A computed minibinder for precorrin-2 dehydrogenase, one swap at a time

The target was precorrin-2 dehydrogenase from Furfurilactobacillus rossiae, in a sequence that may be only one domain of the protein.

Target sequence: MDAGYPILLNLTDRHVLVVGGGKIAARKINGLLTAGAIVTVIAPKLVDQIDTTKITWYQRNYEAADLRGETIIFAATDDENLNHQIWRSAGQTQWVNDVSNHRTSDFFNVAQVRTKKVLIGISTFGQSPSKAKRLKKQLQDWIGKEAE
Starting minibinder, the first parent sequence: SVRAELEEIVERLDRAVREAEEAGDEESERSLRAFRYVARAAARRNGDLGDPPTVRFELDGEPVEVSLFANPAEEAEEYLRQ

Co-folded model of the target and the binder:
Amino acid sequence: MDAGYPILLNLTDRHVLVVGGGKIAARKINGLLTAGAIVTVIAPKLVDQIDTTKITWYQRNYEAADLRGETIIFAATDDENLNHQIWRSAGQTQWVNDVSNHRTSDFFNVAQVRTKKVLIGISTFGQSPSKAKRLKKQLQDWIGKEAE
Amino acid sequence: SVRAELEEIVERLDRAVREAEEAGDEESERSLRAFRYVARAAARRNGDLGDPPTVRFELDGEPVEVSLFANPAEEAEEYLRQ
């Protein structure tokens, strides 16, 4: 069990690299755009949920030279071996989320419940994504209900 | 205010905990008590979330961590209006 250090990053105007264009990548990209990040995506194809007018898109496969400059990287392809290779290739100043394996990730997203003024994060340390999703829904149901 | 919202959240969680207890829903009770703990901790700090309240517990032998932060989207919108 890993000891976590919960932080909230200010990504306003920070450059972030996302490798991959599937549904998982789309969730990461949309969250990053909401946080004000400047997002570059490398993928041969993008799902419809990704708004290409809001990103810089390199329509091609990832190449090892692509790990230049960015500090925060999401390895979010459907190829687990590639995601792991991206993590292994990153330098000491680069933080990689290997979306396919929390053990080869330098940081993780957590399930989030947002209200107007607060955000509650729920982590299962990558060990039970389905439990994290269920706990998120439970909390949303109980604190989001309106009562007179 | 952050404090007012937290107090409302605590009130809702108090009711939810009682309902889970009465229903014998042990898993819900444990998780709701964790959510309530971080909300109460934040409310006691008058909504000061610089050191985010965090609780760690187990559900079915698996670790869970809950933390509470200020929502930066609300703060960013208020800043831009000034």
């Amino acid at each position: 069990m890993d000891a976590g250090y919960p932080i909230l990053l200010n990504l306003t105007d920070r450059h972030v690299l996302v490798v991959g264009g599937g549904k998982i990548a789309a969730r990461k990209i949309n969250g990053l755009l909401t946080a004000g990040a400047i997002v570059t995506v490398i993928a041969p194809k993008l799902v419809d949920q990704i708004d290409t007018t809001k990103i810089t898109w390199y329509q091609r496969n990832y190449e090892a030279a692509d790990l230049r400059g960015e500090t925060i990287i999401f390895a979010a392809t459907d190829d687990e071996n590639l995601n792991h290779q991206i993590w292994r290739s990153a330098g000491q100043t680069q933080w990689v989320n290997d979306v396919s394996n929390h053990r080869t990730s330098d940081f993780f997203n957590v399930a989030q419940v947002r209200t107007k003024k607060v955000l509650i994060g729920i982590s299962t340390f990558g060990q039970s994504p389905s439990k994290a999703k269920r706990l998120k829904k439970q909390l949303q149901d109980w604190i989001g209900k309106e009562a007179e | 205010s952050v404090r007012a919202e937290l107090e409302e959240i605590v009130e809702r969680l108090d009711r939810a905990v009682r309902e889970a207890e009465e229903a014998g829903d042990e898993e819900s009770e444990r998780s709701l008590r964790a959510f309530r703990y971080v909300a109460r901790a934040a409310a006691r700090r008058n909504g000061d979330l610089g050191d985010p309240p965090t609780v760690r517990f187990e559900l079915d032998g698996e670790p869970v961590e809950v933390s509470l932060f200020a929502n930066p989207a609300e703060e960013a919108e208020e800043y831009l209006r000034q």

Every structure and every binding outcome described here came from a structure prediction model, not from a laboratory measurement.

Step 1. The swaps were E5K/E74D. In the binder's first helix, the E5 side chain hydrogen-bonded to target T115 and to the backbone of target K116 and K117, and also lay against K117. E74, in a loop, formed a salt bridge with K117 and touched K116. Predicted binding was much weaker, and the parent sequence stayed as it was. Neither new side chain could be placed with confidence, so there are no new contacts to read. One plausible reason is charge: K5 would put a positive group beside target lysines. D74 kept its negative charge but is shorter, and its share of the loss is unknown.

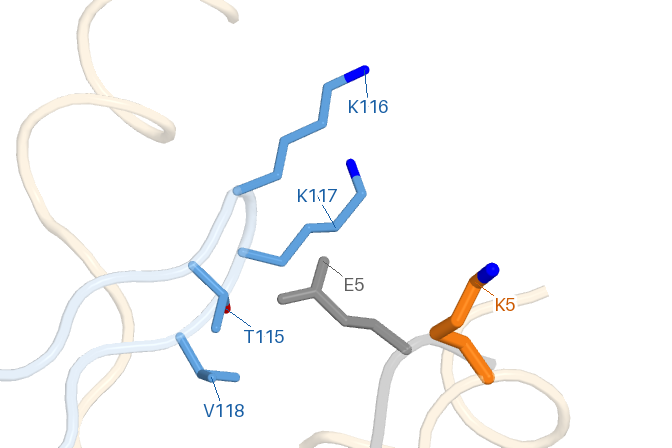
Close-up of E5K, with the variant laid onto the earlier design's pose: old side chain gray, new one orange, and target residues T115, K116, K117 and V118 blue. Here and below, any dashes link polar atoms that lie close in one sampled model; only those that persist from model to model count as bonds in the text.

Step 2. The swaps were L59R/E65Q, on two neighboring binder strands. L59 made a backbone hydrogen bond to target K131 and rested on K131 and L135. E65 paired backbone to backbone with target S123 and touched F125. The double swap came out ahead in the prediction and became the new parent sequence. R59 kept the old contacts and added a hydrogen bond to target Q138. Q65 also kept its contacts, and added a side-chain hydrogen bond to the backbone of target G4. The extra polar contacts probably helped, though the two swaps cannot be separated here. They outweighed some losses, including the salt bridge from E74 to K117.

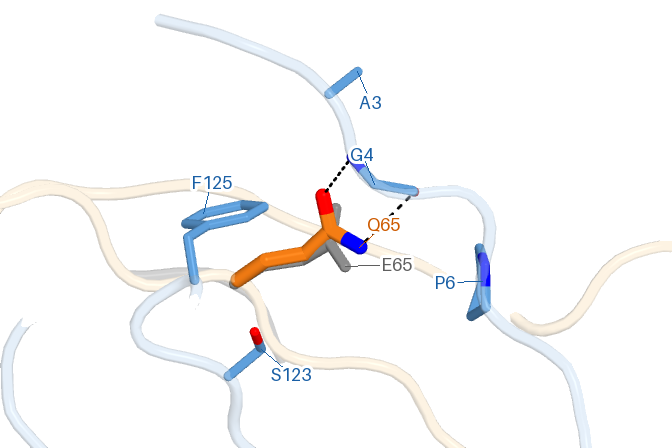
Close-up of E65Q, with target residues A3, G4, P6, S123 and F125.

Step 3. The swap was L32Y. L32, in the binder's second helix, sat against target W142. The calculation strongly disfavored the change, so the parent sequence was kept. Y32 still met W142 and also reached target Q138, but its neighbors shifted: binder L13 left target I143 for W142, I9 lost V118, and S28 lost W142. Tyrosine is bulkier and more polar than leucine, and may have disturbed the packing around it.

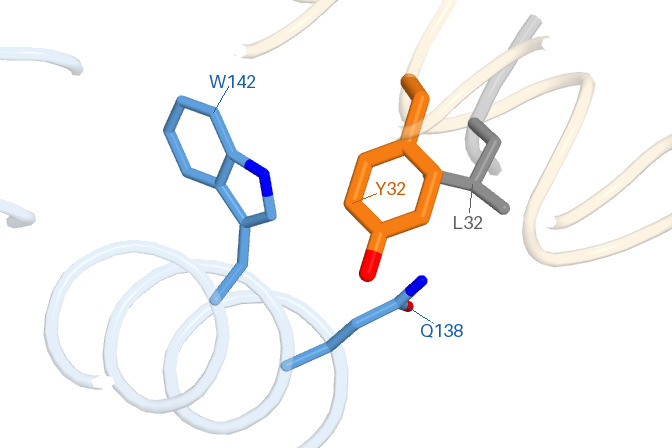
Close-up of L32Y, with target residues Q138 and W142.

Step 4. The swap was P63Y, on the second binder strand, where P63 rested on target F125. The prediction barely moved, and the parent sequence was retained. Y63 made only light contact with target M1, S123, T124 and F125. Elsewhere, binder N71 gained hydrogen bonds to R114 and to the backbone of T115, while I9 lost V118 and P52 lost P6. These gains and losses may simply have balanced.

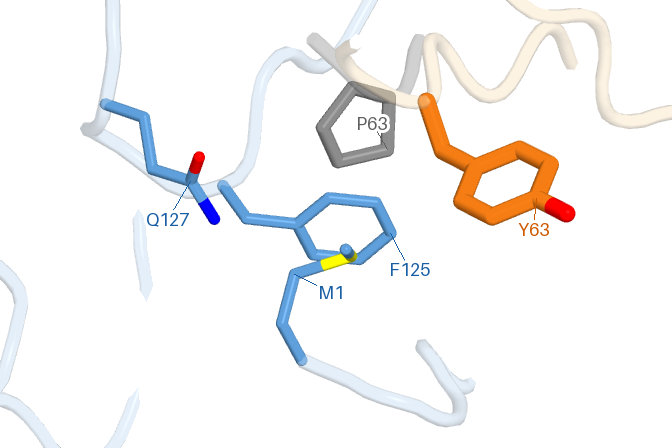
Close-up of P63Y, with target residues M1, F125 and Q127.

Step 5. The swaps were P63V/Q65E. P63 again started against target F125, while Q65 held the backbone of G4, touched G4 and F125, and paired with S123. This pair was a poorer predicted binder, and the parent sequence did not change. V63 still met F125. E65 kept F125 and the pairing with S123 but lost both contacts with G4. That loss is a likely contributor, since it undid a gain from step 2, but V63 may also have played a part.

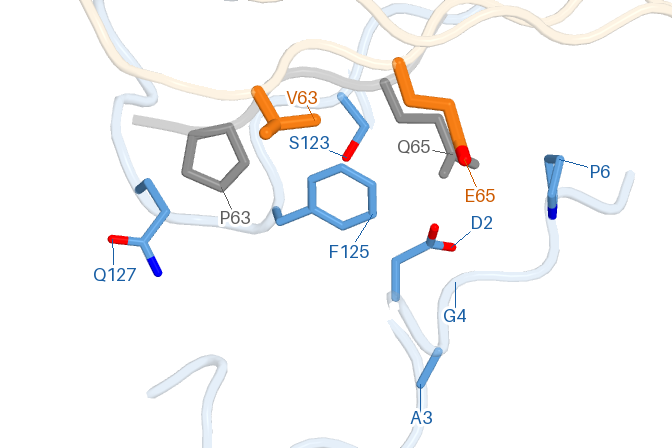
Close-up of P63V and Q65E, with target residues D2, A3, G4, P6, S123, F125 and Q127.

Step 6. The swap was D60E, in the loop between the binder's strands, where D60 only grazed target K131. The result was a near tie, so the parent sequence stood. E60, one carbon longer, lay against K131 and formed a salt bridge with target R134, and binder E74 recovered its salt bridge with K117. The contacts alone would suggest an improvement, and they do not explain why none was predicted.

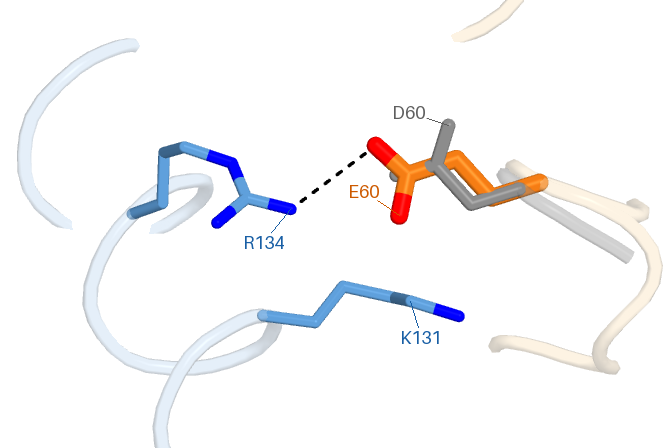
Close-up of D60E, with target residues K131 and R134.

Step 7. The swap was L68I, on the second strand, where L68 nestled against target V118 and I120. The variant ranked better and became the parent sequence. I68 touched the same two residues. Nearby, binder N71 gained a hydrogen bond to the backbone of T115 and a contact with V118, though I9 lost V118. Isoleucine has the same number of carbons as leucine but branches closer to the backbone, a shape that generally suits strands and may have fitted better here.

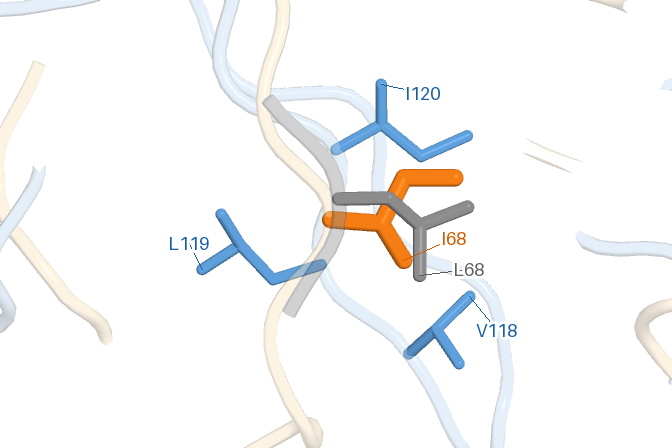
Close-up of L68I, with target residues V118, L119 and I120.

Step 8. The swaps were S1D/F69T. S1, at the start of the binder, only brushed target K117. F69, on the second strand, covered target P6, I7, L8 and L119 and paired backbone to backbone with L119. Predicted binding fell sharply, and the parent sequence was kept. T69 retained the backbone pairing but none of the side-chain contacts, while D1 still only brushed K117. Losing a large aromatic side chain from a greasy patch is the likelier cause, although D1 was not tested apart.

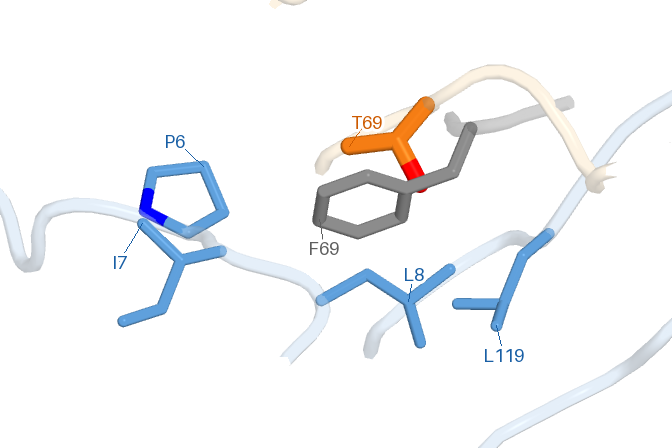
Close-up of F69T, with target residues P6, I7, L8 and L119.

Step 9. The swaps were S31L/Q82I. S31, in the second helix, touched target W142; Q82, the binder's last residue, had no steady contact. Together they made a better predicted binder, which was carried forward as the parent sequence. L31 met both L135 and W142, and I82 settled on target T115. Binder R12 and R15 also gained hydrogen bonds to the backbone of K145, while R59 lost its bond to Q138. Greater hydrophobic contact probably contributed, but the share of each swap is unknown.

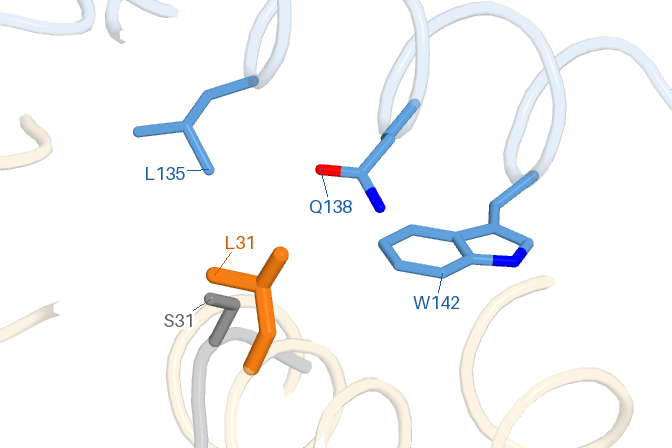
Close-up of S31L, with target residues L135, Q138 and W142.

Step 10. The swaps were R56G/V64I. R56, on the first strand, touched target A3, and V64, on the second, rested on target L135. The calculation showed no real preference, and the parent sequence remained. G56 made no steady contact, whereas I64 still met L135. The contact with A3 may matter little, or the slightly larger I64 may have made up for its loss.

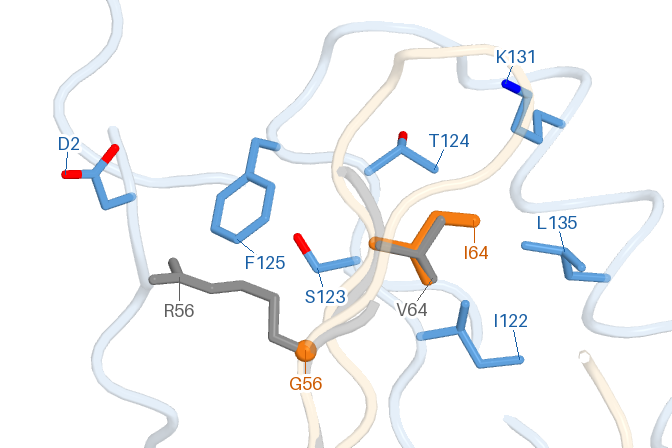
Close-up of R56G and V64I, with target residues D2, I122, S123, T124, F125, K131 and L135.

Step 11. The swaps were L31I/S67D. L31 lay against target L135 and W142; S67, on the second strand, touched P6 and paired backbone to backbone with G121. The double swap ranked worse, so the parent sequence held. Both new residues kept all of these contacts. Elsewhere, R59 regained Q138, but R15 lost the backbone of K145, P52 lost P6 and Q65 stopped touching G4. The direct contacts do not account for the drop; a new negative charge beside a proline is one possible cause.

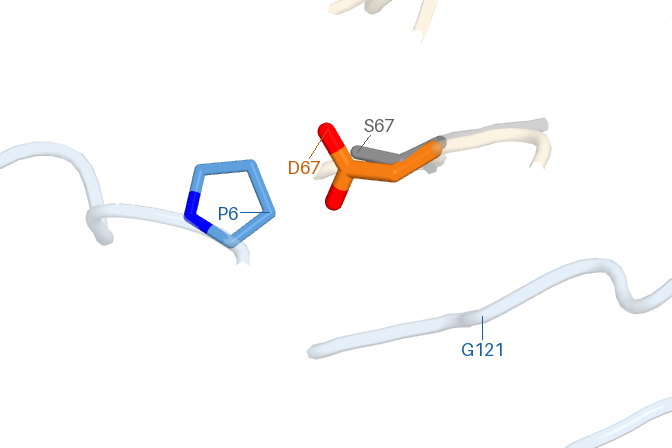
Close-up of S67D, with target residues P6 and G121.

Step 12. The swaps were R12Q/A16V, both in the first helix. The R12 side chain hydrogen-bonded to the backbone of target I143 and K145 and touched I143, K145 and E146. A16 sat on target W142. Predicted binding was essentially unchanged, and the parent sequence stayed. Q12 kept only its contact with I143, V16 still met W142, and binder E19 lost a salt bridge with K145. The larger hydrophobic V16 may have offset those losses, but the pair cannot show this.

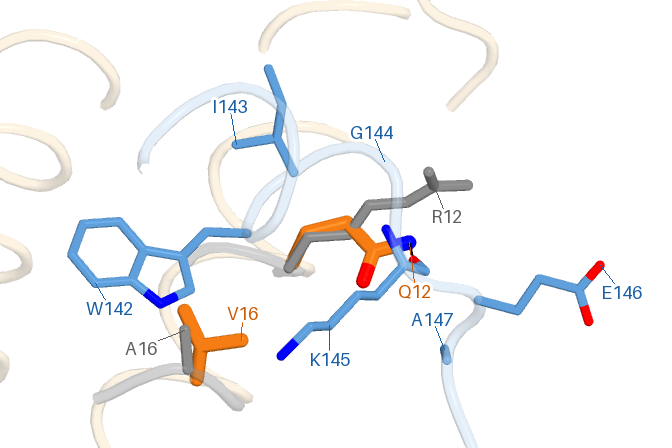
Close-up of R12Q and A16V, with target residues W142, I143, G144, K145, E146 and A147.

Step 13. The swap was L6W, in the first helix, where L6 rested on target V118. The variant came out far behind in the prediction, and the parent sequence was unchanged. W6 still touched V118, but binder I9 lost I143, and R12 and R15 lost their hydrogen bonds to the backbone of K145. Tryptophan is much larger than leucine, and probably crowded the helix out of its earlier fit.

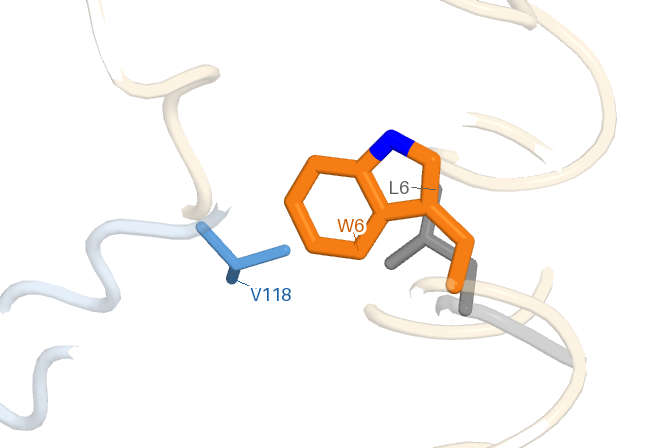
Close-up of L6W, with target residue V118.

Step 14. The swaps were E5Q/R12D. E5 hydrogen-bonded to target T115 and to the backbone of K117, and lay against K116 and K117. R12 held the backbone of I143 and K145 as before. This pair was disfavored by the calculation, leaving the parent sequence in place. Q5 kept the hydrogen bonds but lost K116; D12 kept only its contact with I143. Q5 gave up a negative charge beside lysines, and D12 lost the long arginine's hydrogen bonds. Either could have contributed.

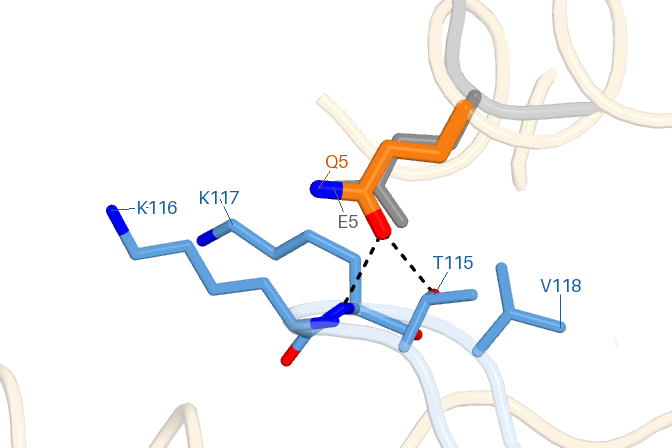
Close-up of E5Q, with target residues T115, K116, K117 and V118.

Step 15. The swaps were E8K/I82L. E8, in the first helix, had no steady target contact, and I82 touched target T115. The two designs were practically level, and the parent sequence was retained. K8 also found no partner, and L82 still met T115. R12 lost its hydrogen bond to the backbone of K145. With one residue away from the target and the other exchanged for a close relative, a small effect is unsurprising.

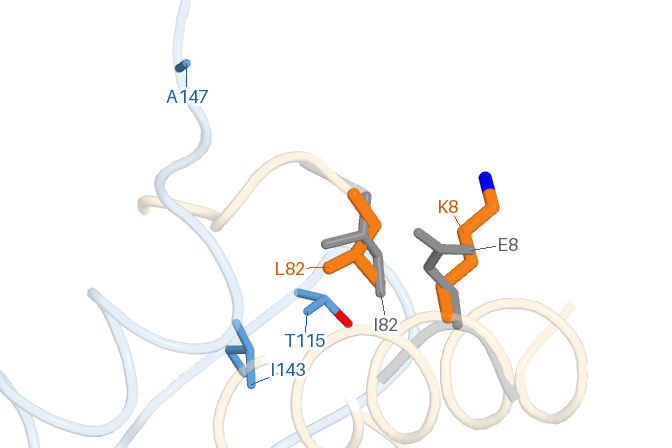
Close-up of E8K and I82L, with target residues T115, I143 and A147.

Step 16. The swaps were P63V/V64L. P63 rested on target F125 and Q127, and V64 on L135. Predicted binding was weaker, and the parent sequence again stood. V63 kept F125 but lost Q127, while L64 still met L135. R15 also lost its hydrogen bond to the backbone of K145. The smaller contact at position 63 may have contributed, but L64 changed at the same time.

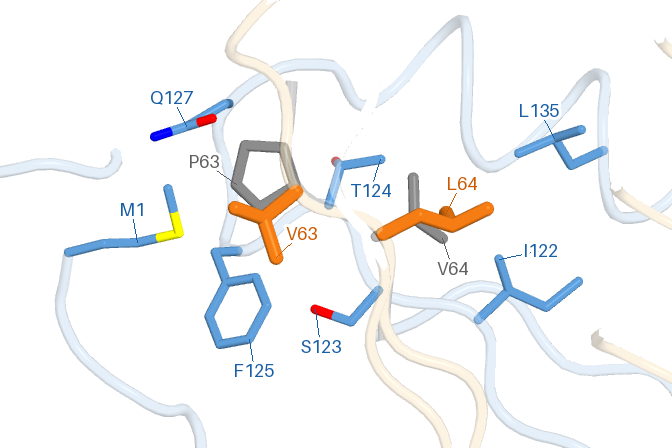
Close-up of P63V and V64L, with target residues M1, I122, S123, T124, F125, Q127 and L135.

The best design overall was therefore the one from step 9, carrying L59R/E65Q, L68I and S31L/Q82I. Its predicted binding was far stronger than that of the starting minibinder.

Final minibinder: SVRAELEEIVERLDRAVREAEEAGDEESERLLRAFRYVARAAARRNGDLGDPPTVRFERDGEPVQVSIFANPAEEAEEYLRI

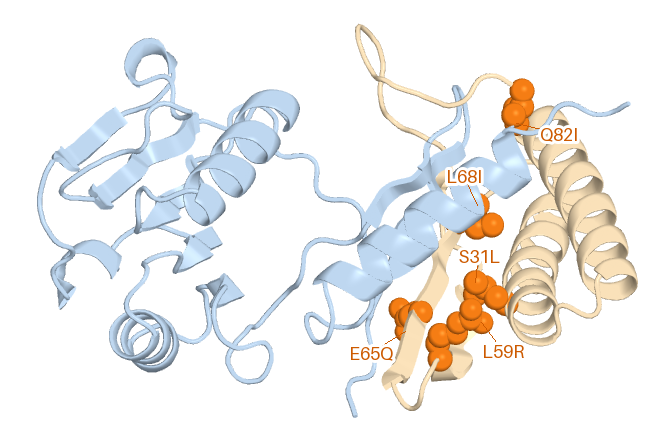
The whole final complex, with the target pale blue, the binder pale orange and the side chains that differ from the start shown as orange spheres.

What this target wants from a binder, as far as the predictions go, is a hydrophobic core with well-placed polar contacts around it. The clearest evidence comes from single swaps. Leucine was favored over tryptophan at position 6, against V118, and over tyrosine at position 32, against W142, so extra bulk there is best avoided. Isoleucine was favored over leucine at position 68, on the strand facing V118 and I120.

Other lessons rest on paired swaps and are less certain. Position 69 appears to need a large aromatic side chain over P6, I7, L8 and L119. Position 31 seems to suit leucine, near L135 and W142. At position 5, beside K116 and K117, glutamate looks safest: both pairs that replaced it did worse. Glutamine seems preferable to glutamate at position 65, where it can reach the backbone of G4; the pair that introduced it gained and the pair that removed it lost. At position 12, a pair with glutamine was tolerated but a pair with aspartate was not, so an acid there is a risk.

Some positions looked forgiving. Position 63 accepted tyrosine, though both pairs containing valine did worse. Glutamate at 60 changed little, as did the pairs R56G/V64I and E8K/I82L. Binder L13, F35 and E62, which met I143, the I122, L139 and W142 cluster, and K131 respectively, were never changed, so their importance is only suggested by their contacts. The broader caution is that an added contact did not guarantee a better prediction, and a retained one did not prevent a worse one.